# Nanobody mutations at an interface with 5-carboxymethyl-2-hydroxymuconate Delta-isomerase

The target is 5-carboxymethyl-2-hydroxymuconate Delta-isomerase from *Pseudomonas aeruginosa*.

Target sequence: MPHLVIEATANLRLETSPGELLEQANAALFASGQFGEADIKSRFVTLEAYRQGTAAVERAYLHACLSILDGRDAATRQALGESLCEVLAGAVAGGGEEGVQVSGGEEGVQV

Starting nanobody, numbered sequentially along the chain: DVQLQASGGGSVQAGGSLRLSCVASQNGGPIRRRGWYRQVPGSQRERVALIFLPLIYYAGSVEGRFTISRDNAKNSIYLQMNNLKPEDSAVYYCRAVRRRSYWGQGTQVTVSS

Structure prediction before any mutation:
Amino acid sequence: MPHLVIEATANLRLETSPGELLEQANAALFASGQFGEADIKSRFVTLEAYRQGTAAVERAYLHACLSILDGRDAATRQALGESLCEVLAGAVAGGGEEGVQVSGGEEGVQV
Amino acid sequence: DVQLQASGGGSVQAGGSLRLSCVASQNGGPIRRRGWYRQVPGSQRERVALIFLPLIYYAGSVEGRFTISRDNAKNSIYLQMNNLKPEDSAVYYCRAVRRRSYWGQGTQVTVSS
């Protein structure tokens, strides 16, 4: 059930290929002990049209949204989000971190 | 809140070896994502090796010649550089990633032909 979507603005410079990033993200999710290895599904999306805020400055962002079934406590959900943010932060190219926002979170889905 | 100290650079002839070290000082447990990067003047910093066990990545230009390793007891990572080539000459930086990136100061590697 866990579904991960990583979205990146097209102007973002990544040192990690999308394939490497997804591999690292799945490894972090599996290491959490929350999911079966084969159940973790992830994809990467390049955003060709994007906007952050209202200011006339160049910005870029990278966002992870994890969709999981309900039933985990708040501490577990926060730890999942923090692990994903660490993976995303590592993917931003060295020297290209200026004006880049990295975010990630967990979203509960009840079936 | 993470300080990194890189060392082990120097001058060597082509075909030679060097070993870089990077010790981290921080509060809390070991940092799981660590890496080595290099930069020549006028170019962007490039990733040489990344360790996030069980995952290890190398730049194609160094694969088979360089080895990244870690020692959690010493809070350190290493880069063993074998069969060095003049194109490996650069300033080498270590990186640790938690909620943000932390960088060590550079250590110069110079490989003469």

All structures and binding outcomes described here come from computational prediction, not measurement.

## Contacts with the target's helices

R33F is predicted to underperform the baseline, initially the starting nanobody, by a wide margin. Arg33 in the binder's CDR1 hydrogen-bonds to target Gln24 and rests against Gly90. Phenylalanine cannot make that side-chain hydrogen bond, which may matter in this setting, but the variant has no reliable pose in which to check.

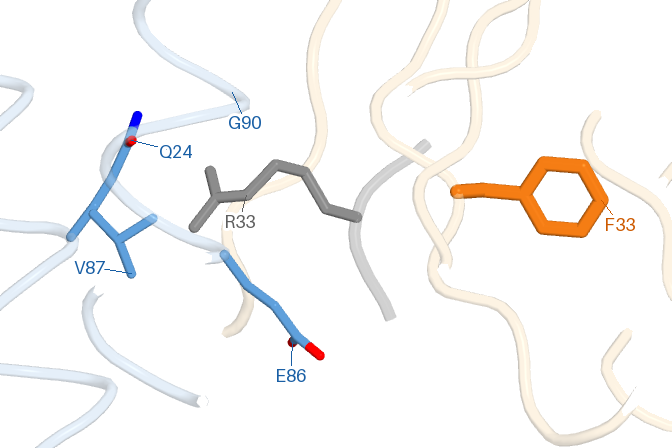
R33F laid onto the baseline pose near Gln24, Glu86, Val87 and Gly90, with the old side chain gray, the new one orange and target residues blue. Throughout, dashed lines are the polar contacts of just the one model drawn; a bond that most other predictions lack is treated as absent in the text.

With V97W, predicted binding deteriorates. Val97 in CDR3 lies against target Ala89 and Gly90, whose minimal side chains allow a close approach to the helix. The much larger indole may not fit there, although the modelled complex is too uncertain to show a clash.

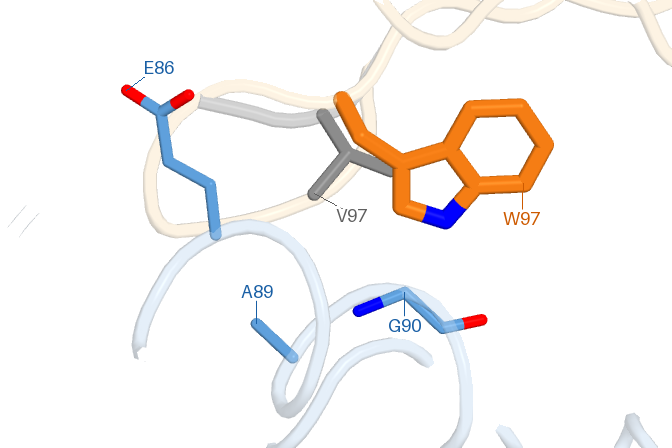
V97W beside target Glu86, Ala89 and Gly90.

Y57H is predicted to bind worse than the baseline. Tyr57 in CDR2 spans target Glu20 and Gln24 and hydrogen-bonds to Glu23. Histidine's new contacts cannot be assigned with confidence, but its shorter side chain may be unable to cover this surface and still reach the carboxylate.

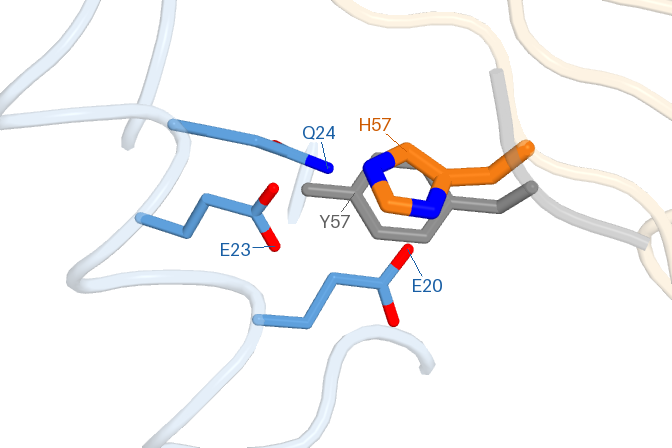
Y57H beside target Glu20, Glu23 and Gln24.

## The CDR1 and CDR3 surface

With R32Y, R33H, R95K and V97Q together, binding is expected to decrease sharply. In the baseline, Arg32 only grazes target Ala31, while Arg95 in CDR3 forms salt bridges with target Glu15 and Glu97, hydrogen-bonds to the backbone of Ala89, Gly90 and Val92, and lies against Gly90. Lysine keeps the charge but lacks the broad guanidinium group that serves this network. The contacts of binder Arg33 and Val97 are also at stake, and with no dependable pose the loss cannot be traced to one mutation.

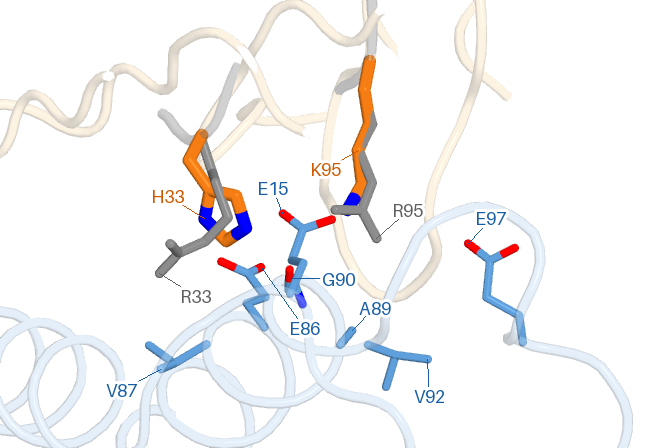
R95K and R33H laid onto the baseline pose, with target Glu15, Glu86, Ala89, Gly90, Val92 and Glu97.

The modelled interaction of the R32G, R33G, V97T and S101N variant loses much of the baseline's strength. The glycines remove positive charge facing an acidic target and may loosen CDR1. In CDR3, threonine brings a hydroxyl to the contact with target Ala89 and Gly90, and asparagine replaces the serine that hydrogen-bonds to target Glu97. Any of these could contribute, and the binder's placement is unresolved.

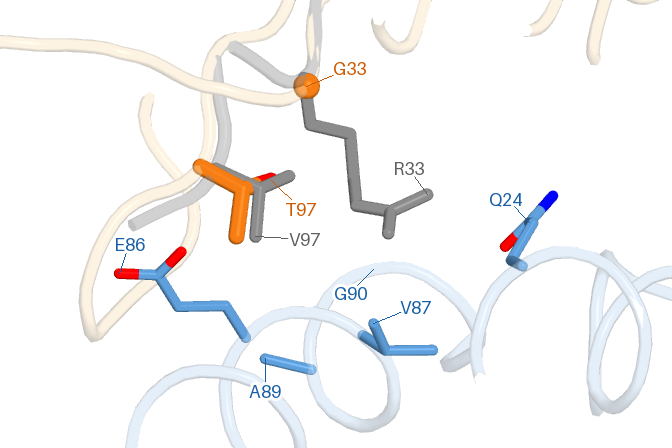
V97T and R33G laid onto the baseline pose, with target Gln24, Glu86, Val87, Ala89 and Gly90.

After R95I, the predicted interface is far less stable, and no convincing pose emerges. Isoleucine can neither pair with target Glu15 and Glu97 nor donate side-chain hydrogen bonds to the backbone at the end of the helix. This single mutation suggests that a branched hydrocarbon is a poor match for such a polar site.

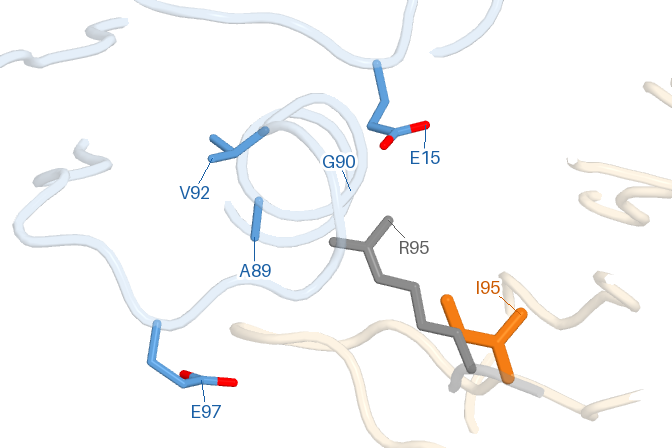
R95I beside target Glu15, Ala89, Gly90, Val92 and Glu97.

R33W underperforms the baseline in prediction, though less severely than R33F. Tryptophan retains a hydrogen-bond donor, but on a rigid ring that may not reproduce arginine's reach to target Gln24. Its contacts remain uncertain.

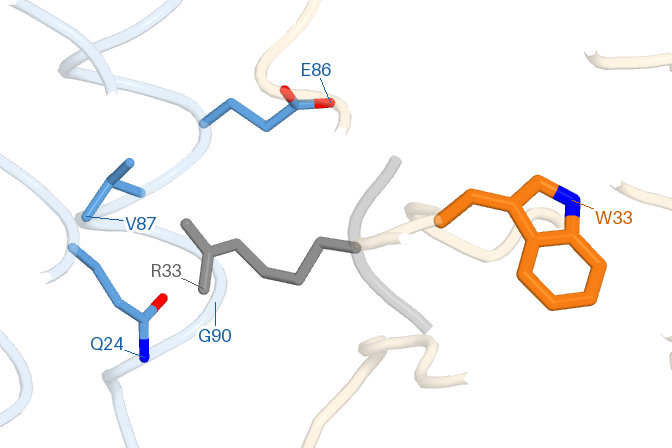
R33W beside target Gln24, Glu86, Val87 and Gly90.

With R33L, computed binding deteriorates greatly, again without a trustworthy pose. Leucine could in principle cover target Gly90 but offers Gln24 no polar partner. In the starting nanobody, at least, hydrophobic surface alone does not seem to compensate for Arg33.

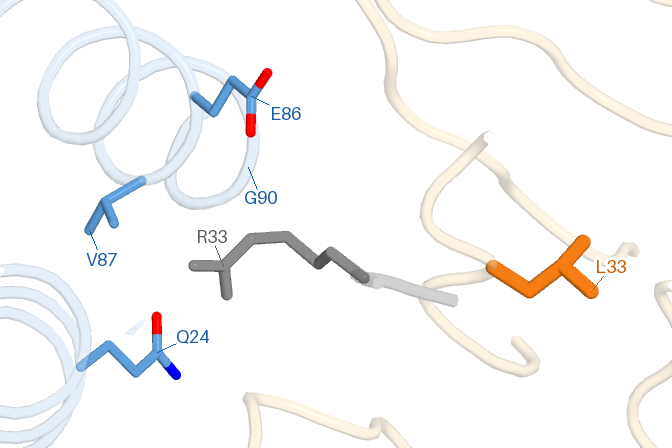
R33L laid onto the baseline pose near target Gln24, Glu86, Val87 and Gly90.

## CDR2 and the neighbouring loops

L50I is predicted to weaken binding. Leu50 in CDR2 makes only glancing contact with target Gln24, and the variant cannot be placed reliably, so the contacts do not explain the result. Moving the branch point closer to the backbone may disturb packing within the nanobody.

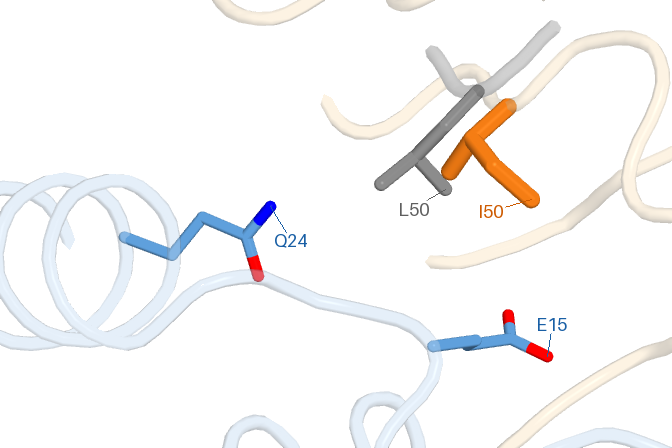
L50I with target Glu15 and Gln24.

The combination of L55Q, Y57R, R95N and R99F is expected to reduce binding greatly. Leu55 in CDR2 normally sits against target Glu23, Gln24 and Ala27, and Arg99 in CDR3 brushes Glu86 and Ala89. The variant makes position 55 polar, removes the ring of Tyr57, and takes the charge from positions 95 and 99. With both loops altered and no clear binding mode, the individual effects cannot be separated.

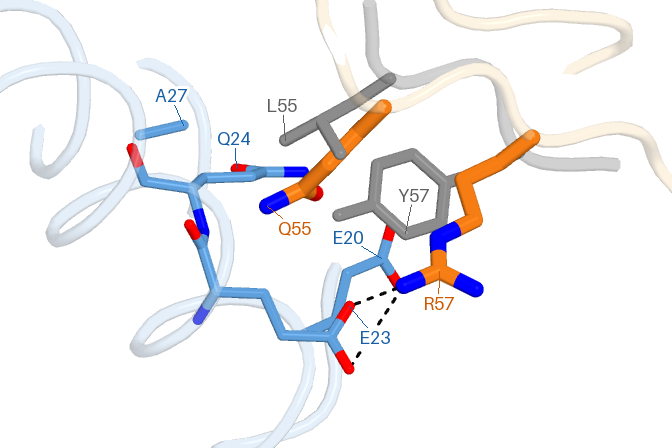
L55Q and Y57R beside target Glu20, Glu23, Gln24 and Ala27.

The L53I variant gains predicted binding strength and becomes the baseline. Neither leucine nor isoleucine at this CDR2 position touches the target consistently, so direct contact does not account for the gain. An effect on the shape of the loop that carries Leu55 is one possibility.

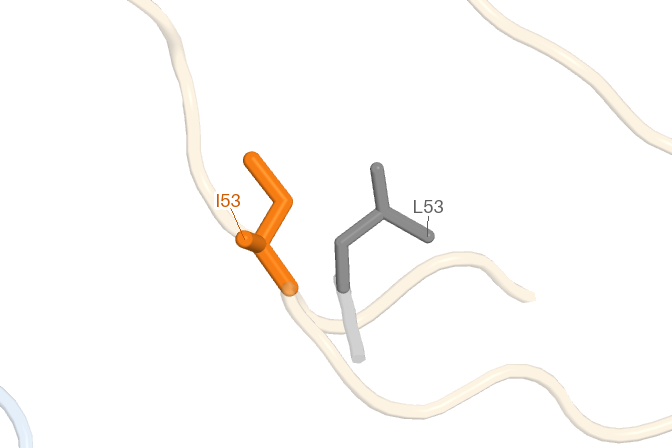
L53I, with no target residue close enough to be drawn.

After G29V, I31L, R33Y and R34M, all in CDR1, the interface is plausibly more stable in the model, and all four mutations are carried forward. In the L53I baseline, Arg33 forms a salt bridge with target Glu15, hydrogen-bonds to Gln24, and both touches Gly90 and bonds to its backbone. Tyr33 keeps the interactions with Gly90 and adds packing against Glu86, while giving up Glu15 and Gln24. Binder Arg47 also loses a salt bridge it makes with Glu15 in that baseline.

Positions 29, 31 and 34 have no persistent target contact before or after, but may reshape the loop. Tyrosine's combination of ring and hydroxyl plausibly suits the exposed helix, yet the gain belongs to the whole set, since R33Y is not tested alone.

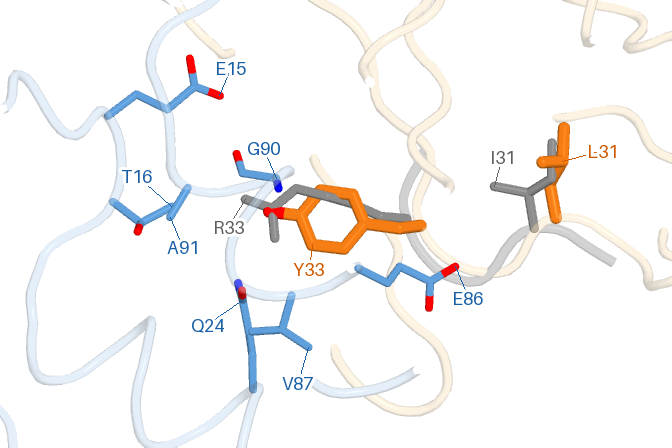
R33Y and I31L with target Glu15, Gln24, Glu86, Val87, Gly90 and Ala91.

P54E is predicted to outperform the baseline by a wide margin and is retained. Pro54 in CDR2 has no lasting contact with the target, and Glu54 merely skims Ala27. Elsewhere, binder Arg32 gains packing against target Glu86. The small contact at Ala27 hardly explains so large a change; replacing proline may instead free the loop backbone and let the binder settle more favorably.

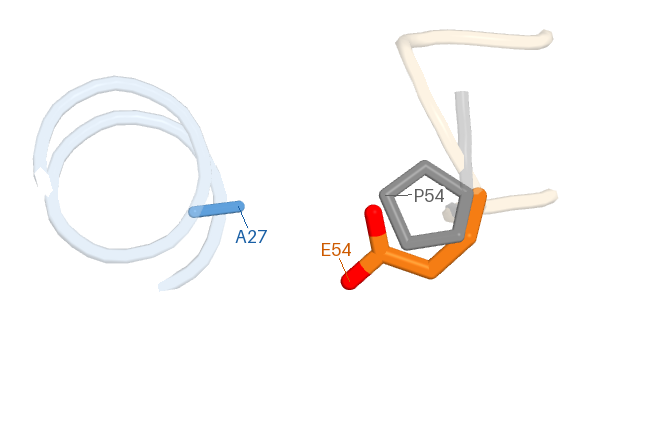
P54E beside target Ala27.

## Contacts from the Glu20 helix to the Glu97 loop

With L55P, Y57Q, V97Q and S101Y, predicted binding deteriorates steeply from this baseline. Proline constrains CDR2 where Leu55 meets target Ala27, and glutamine removes the ring lying over Glu20 and Gln24. In CDR3, a longer polar residue faces target Ala89 and Gly90, and a bulky ring replaces the small serine bonded to Glu97. The pose becomes uncertain, and no single mutation can be held responsible.

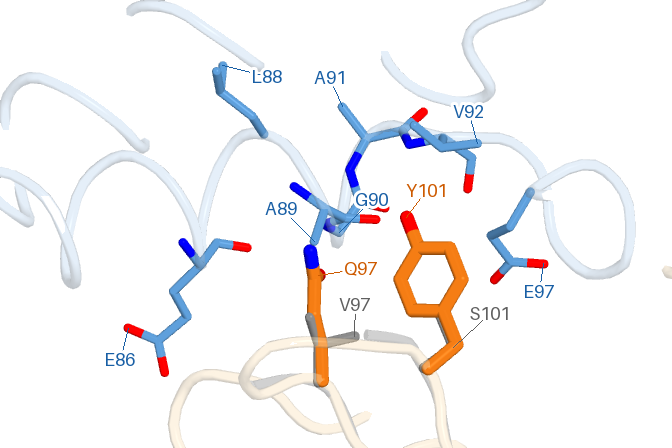
V97Q and S101Y laid onto the baseline pose, with target Glu86, Ala89, Gly90, Val92 and Glu97.

For Y57V, the predicted result is weaker binding. Valine retains only a marginal contact with target Glu20, losing tyrosine's packing on Gln24 and its hydrogen bond to Glu23. Together with Y57H, this suggests that the position benefits from both the ring's surface and the hydroxyl's reach.

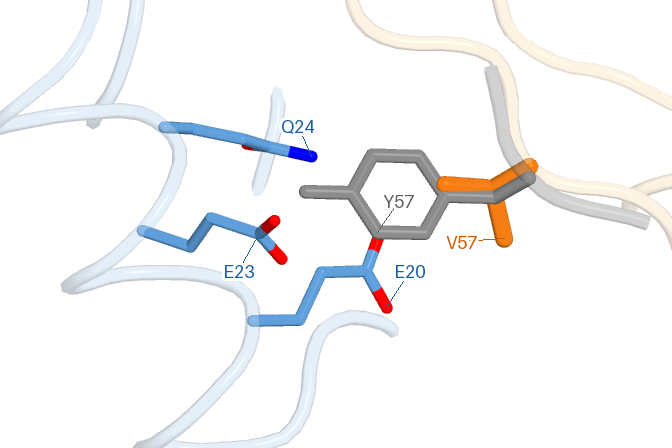
Y57V beside target Glu20, Glu23 and Gln24.

With Y33M, binding is expected to stay about level, and the baseline keeps Tyr33. Methionine exchanges packing on target Glu86 and Gly90, and the backbone hydrogen bond to Gly90, for light contacts with Gln24, Glu86, Val87 and Gly90. That hydrogen bond therefore appears dispensable here. The contrast with R33L may reflect methionine's flexibility or the mutations accumulated around it.

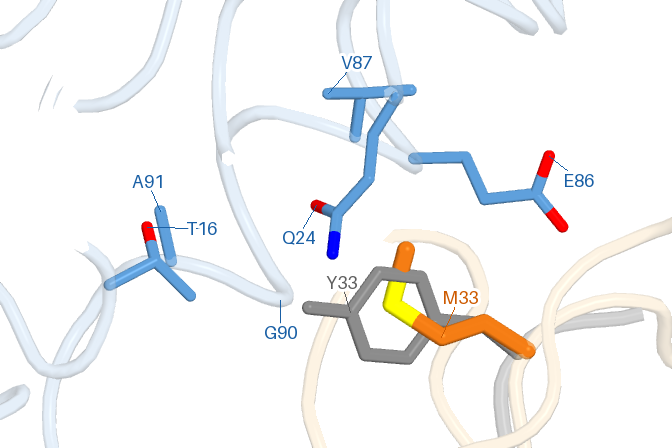
Y33M with target Thr16, Gln24, Glu86, Val87, Gly90 and Ala91.

R95H roughly keeps the baseline's predicted strength and is not adopted. Histidine rests against target Ala93 in place of arginine's salt bridges and backbone hydrogen bonds. The binder's framework residue Tyr37 leaves target Glu15 for Ala93 and Gly94, while Val97 trades its contact with Gly90 for one with Glu86. This repacking may offset the lost polar network, so arginine is not indispensable in this background.

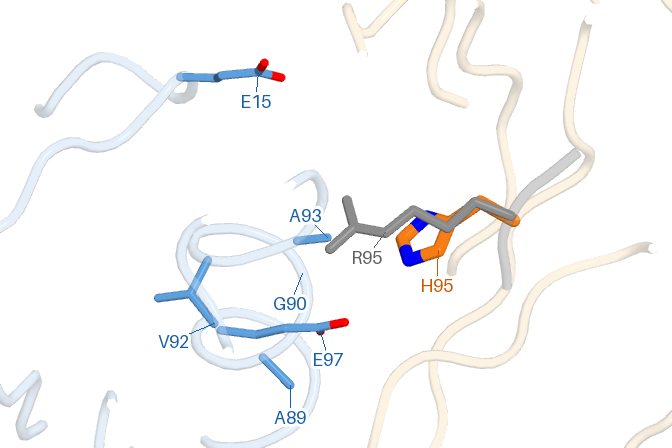
R95H with target Glu15, Ala89, Gly90, Val92, Ala93 and Glu97.

## The resulting complex

The best design carries G29V, I31L, R33Y, R34M, L53I and P54E. It has a confidently modelled interface and is predicted to bind far better than the starting nanobody.

Final sequence: DVQLQASGGGSVQAGGSLRLSCVASQNGVPLRYMGWYRQVPGSQRERVALIFIELIYYAGSVEGRFTISRDNAKNSIYLQMNNLKPEDSAVYYCRAVRRRSYWGQGTQVTVSS

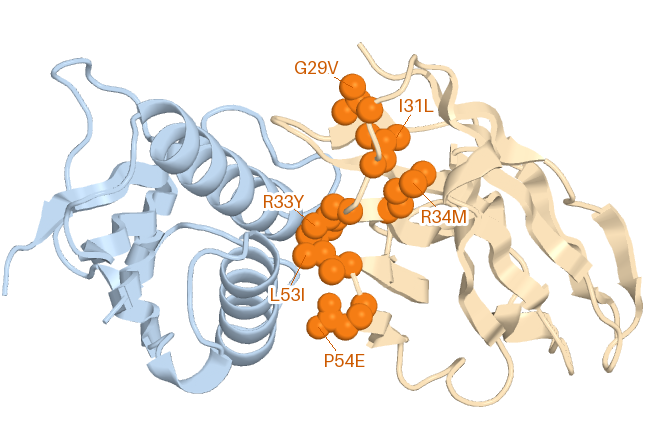
The whole final complex, with the target pale blue, the binder pale orange and side chains that differ from the start shown as orange spheres.

## What the target favors

The predictions favor a binder that meets the target's glutamates with positive or hydrogen-bonding groups. Binder Arg95 engages Glu15, Glu97 and the backbone of Ala89, Gly90 and Val92, supported by Tyr37 at Glu15 and Ser101 at Glu97. Binder Arg32 pairs with Glu86 and hydrogen-bonds to Ser83, Arg99 pairs with Glu82, and Arg47 pairs with Glu20. Most of these roles are seen in the model without being tested singly.

The helices also call for close packing. Tyrosine is favored at binder position 57, across target Glu20, Glu23 and Gln24, with Leu55 reaching Ala27 and Phe52 covering Gln24, Ala28 and Val87. A compact valine at position 97 suits target Ala89 and Gly90, and binder Trp103 rests on Gly94. In the final background, tyrosine and methionine serve about equally at position 33, as do arginine and histidine at 95.

The predictions argue against shortening Tyr57, placing tryptophan at 97, or using isoleucine at 50 or 95. Phenylalanine, leucine and tryptophan at 33 are also disfavored in the starting loop, as is every tested set that replaces several direct contacts at once. Every predicted gain involves positions with little or no target contact, so the favored design keeps its main contacts while carrying Ile53, Glu54 and the revised CDR1 around them.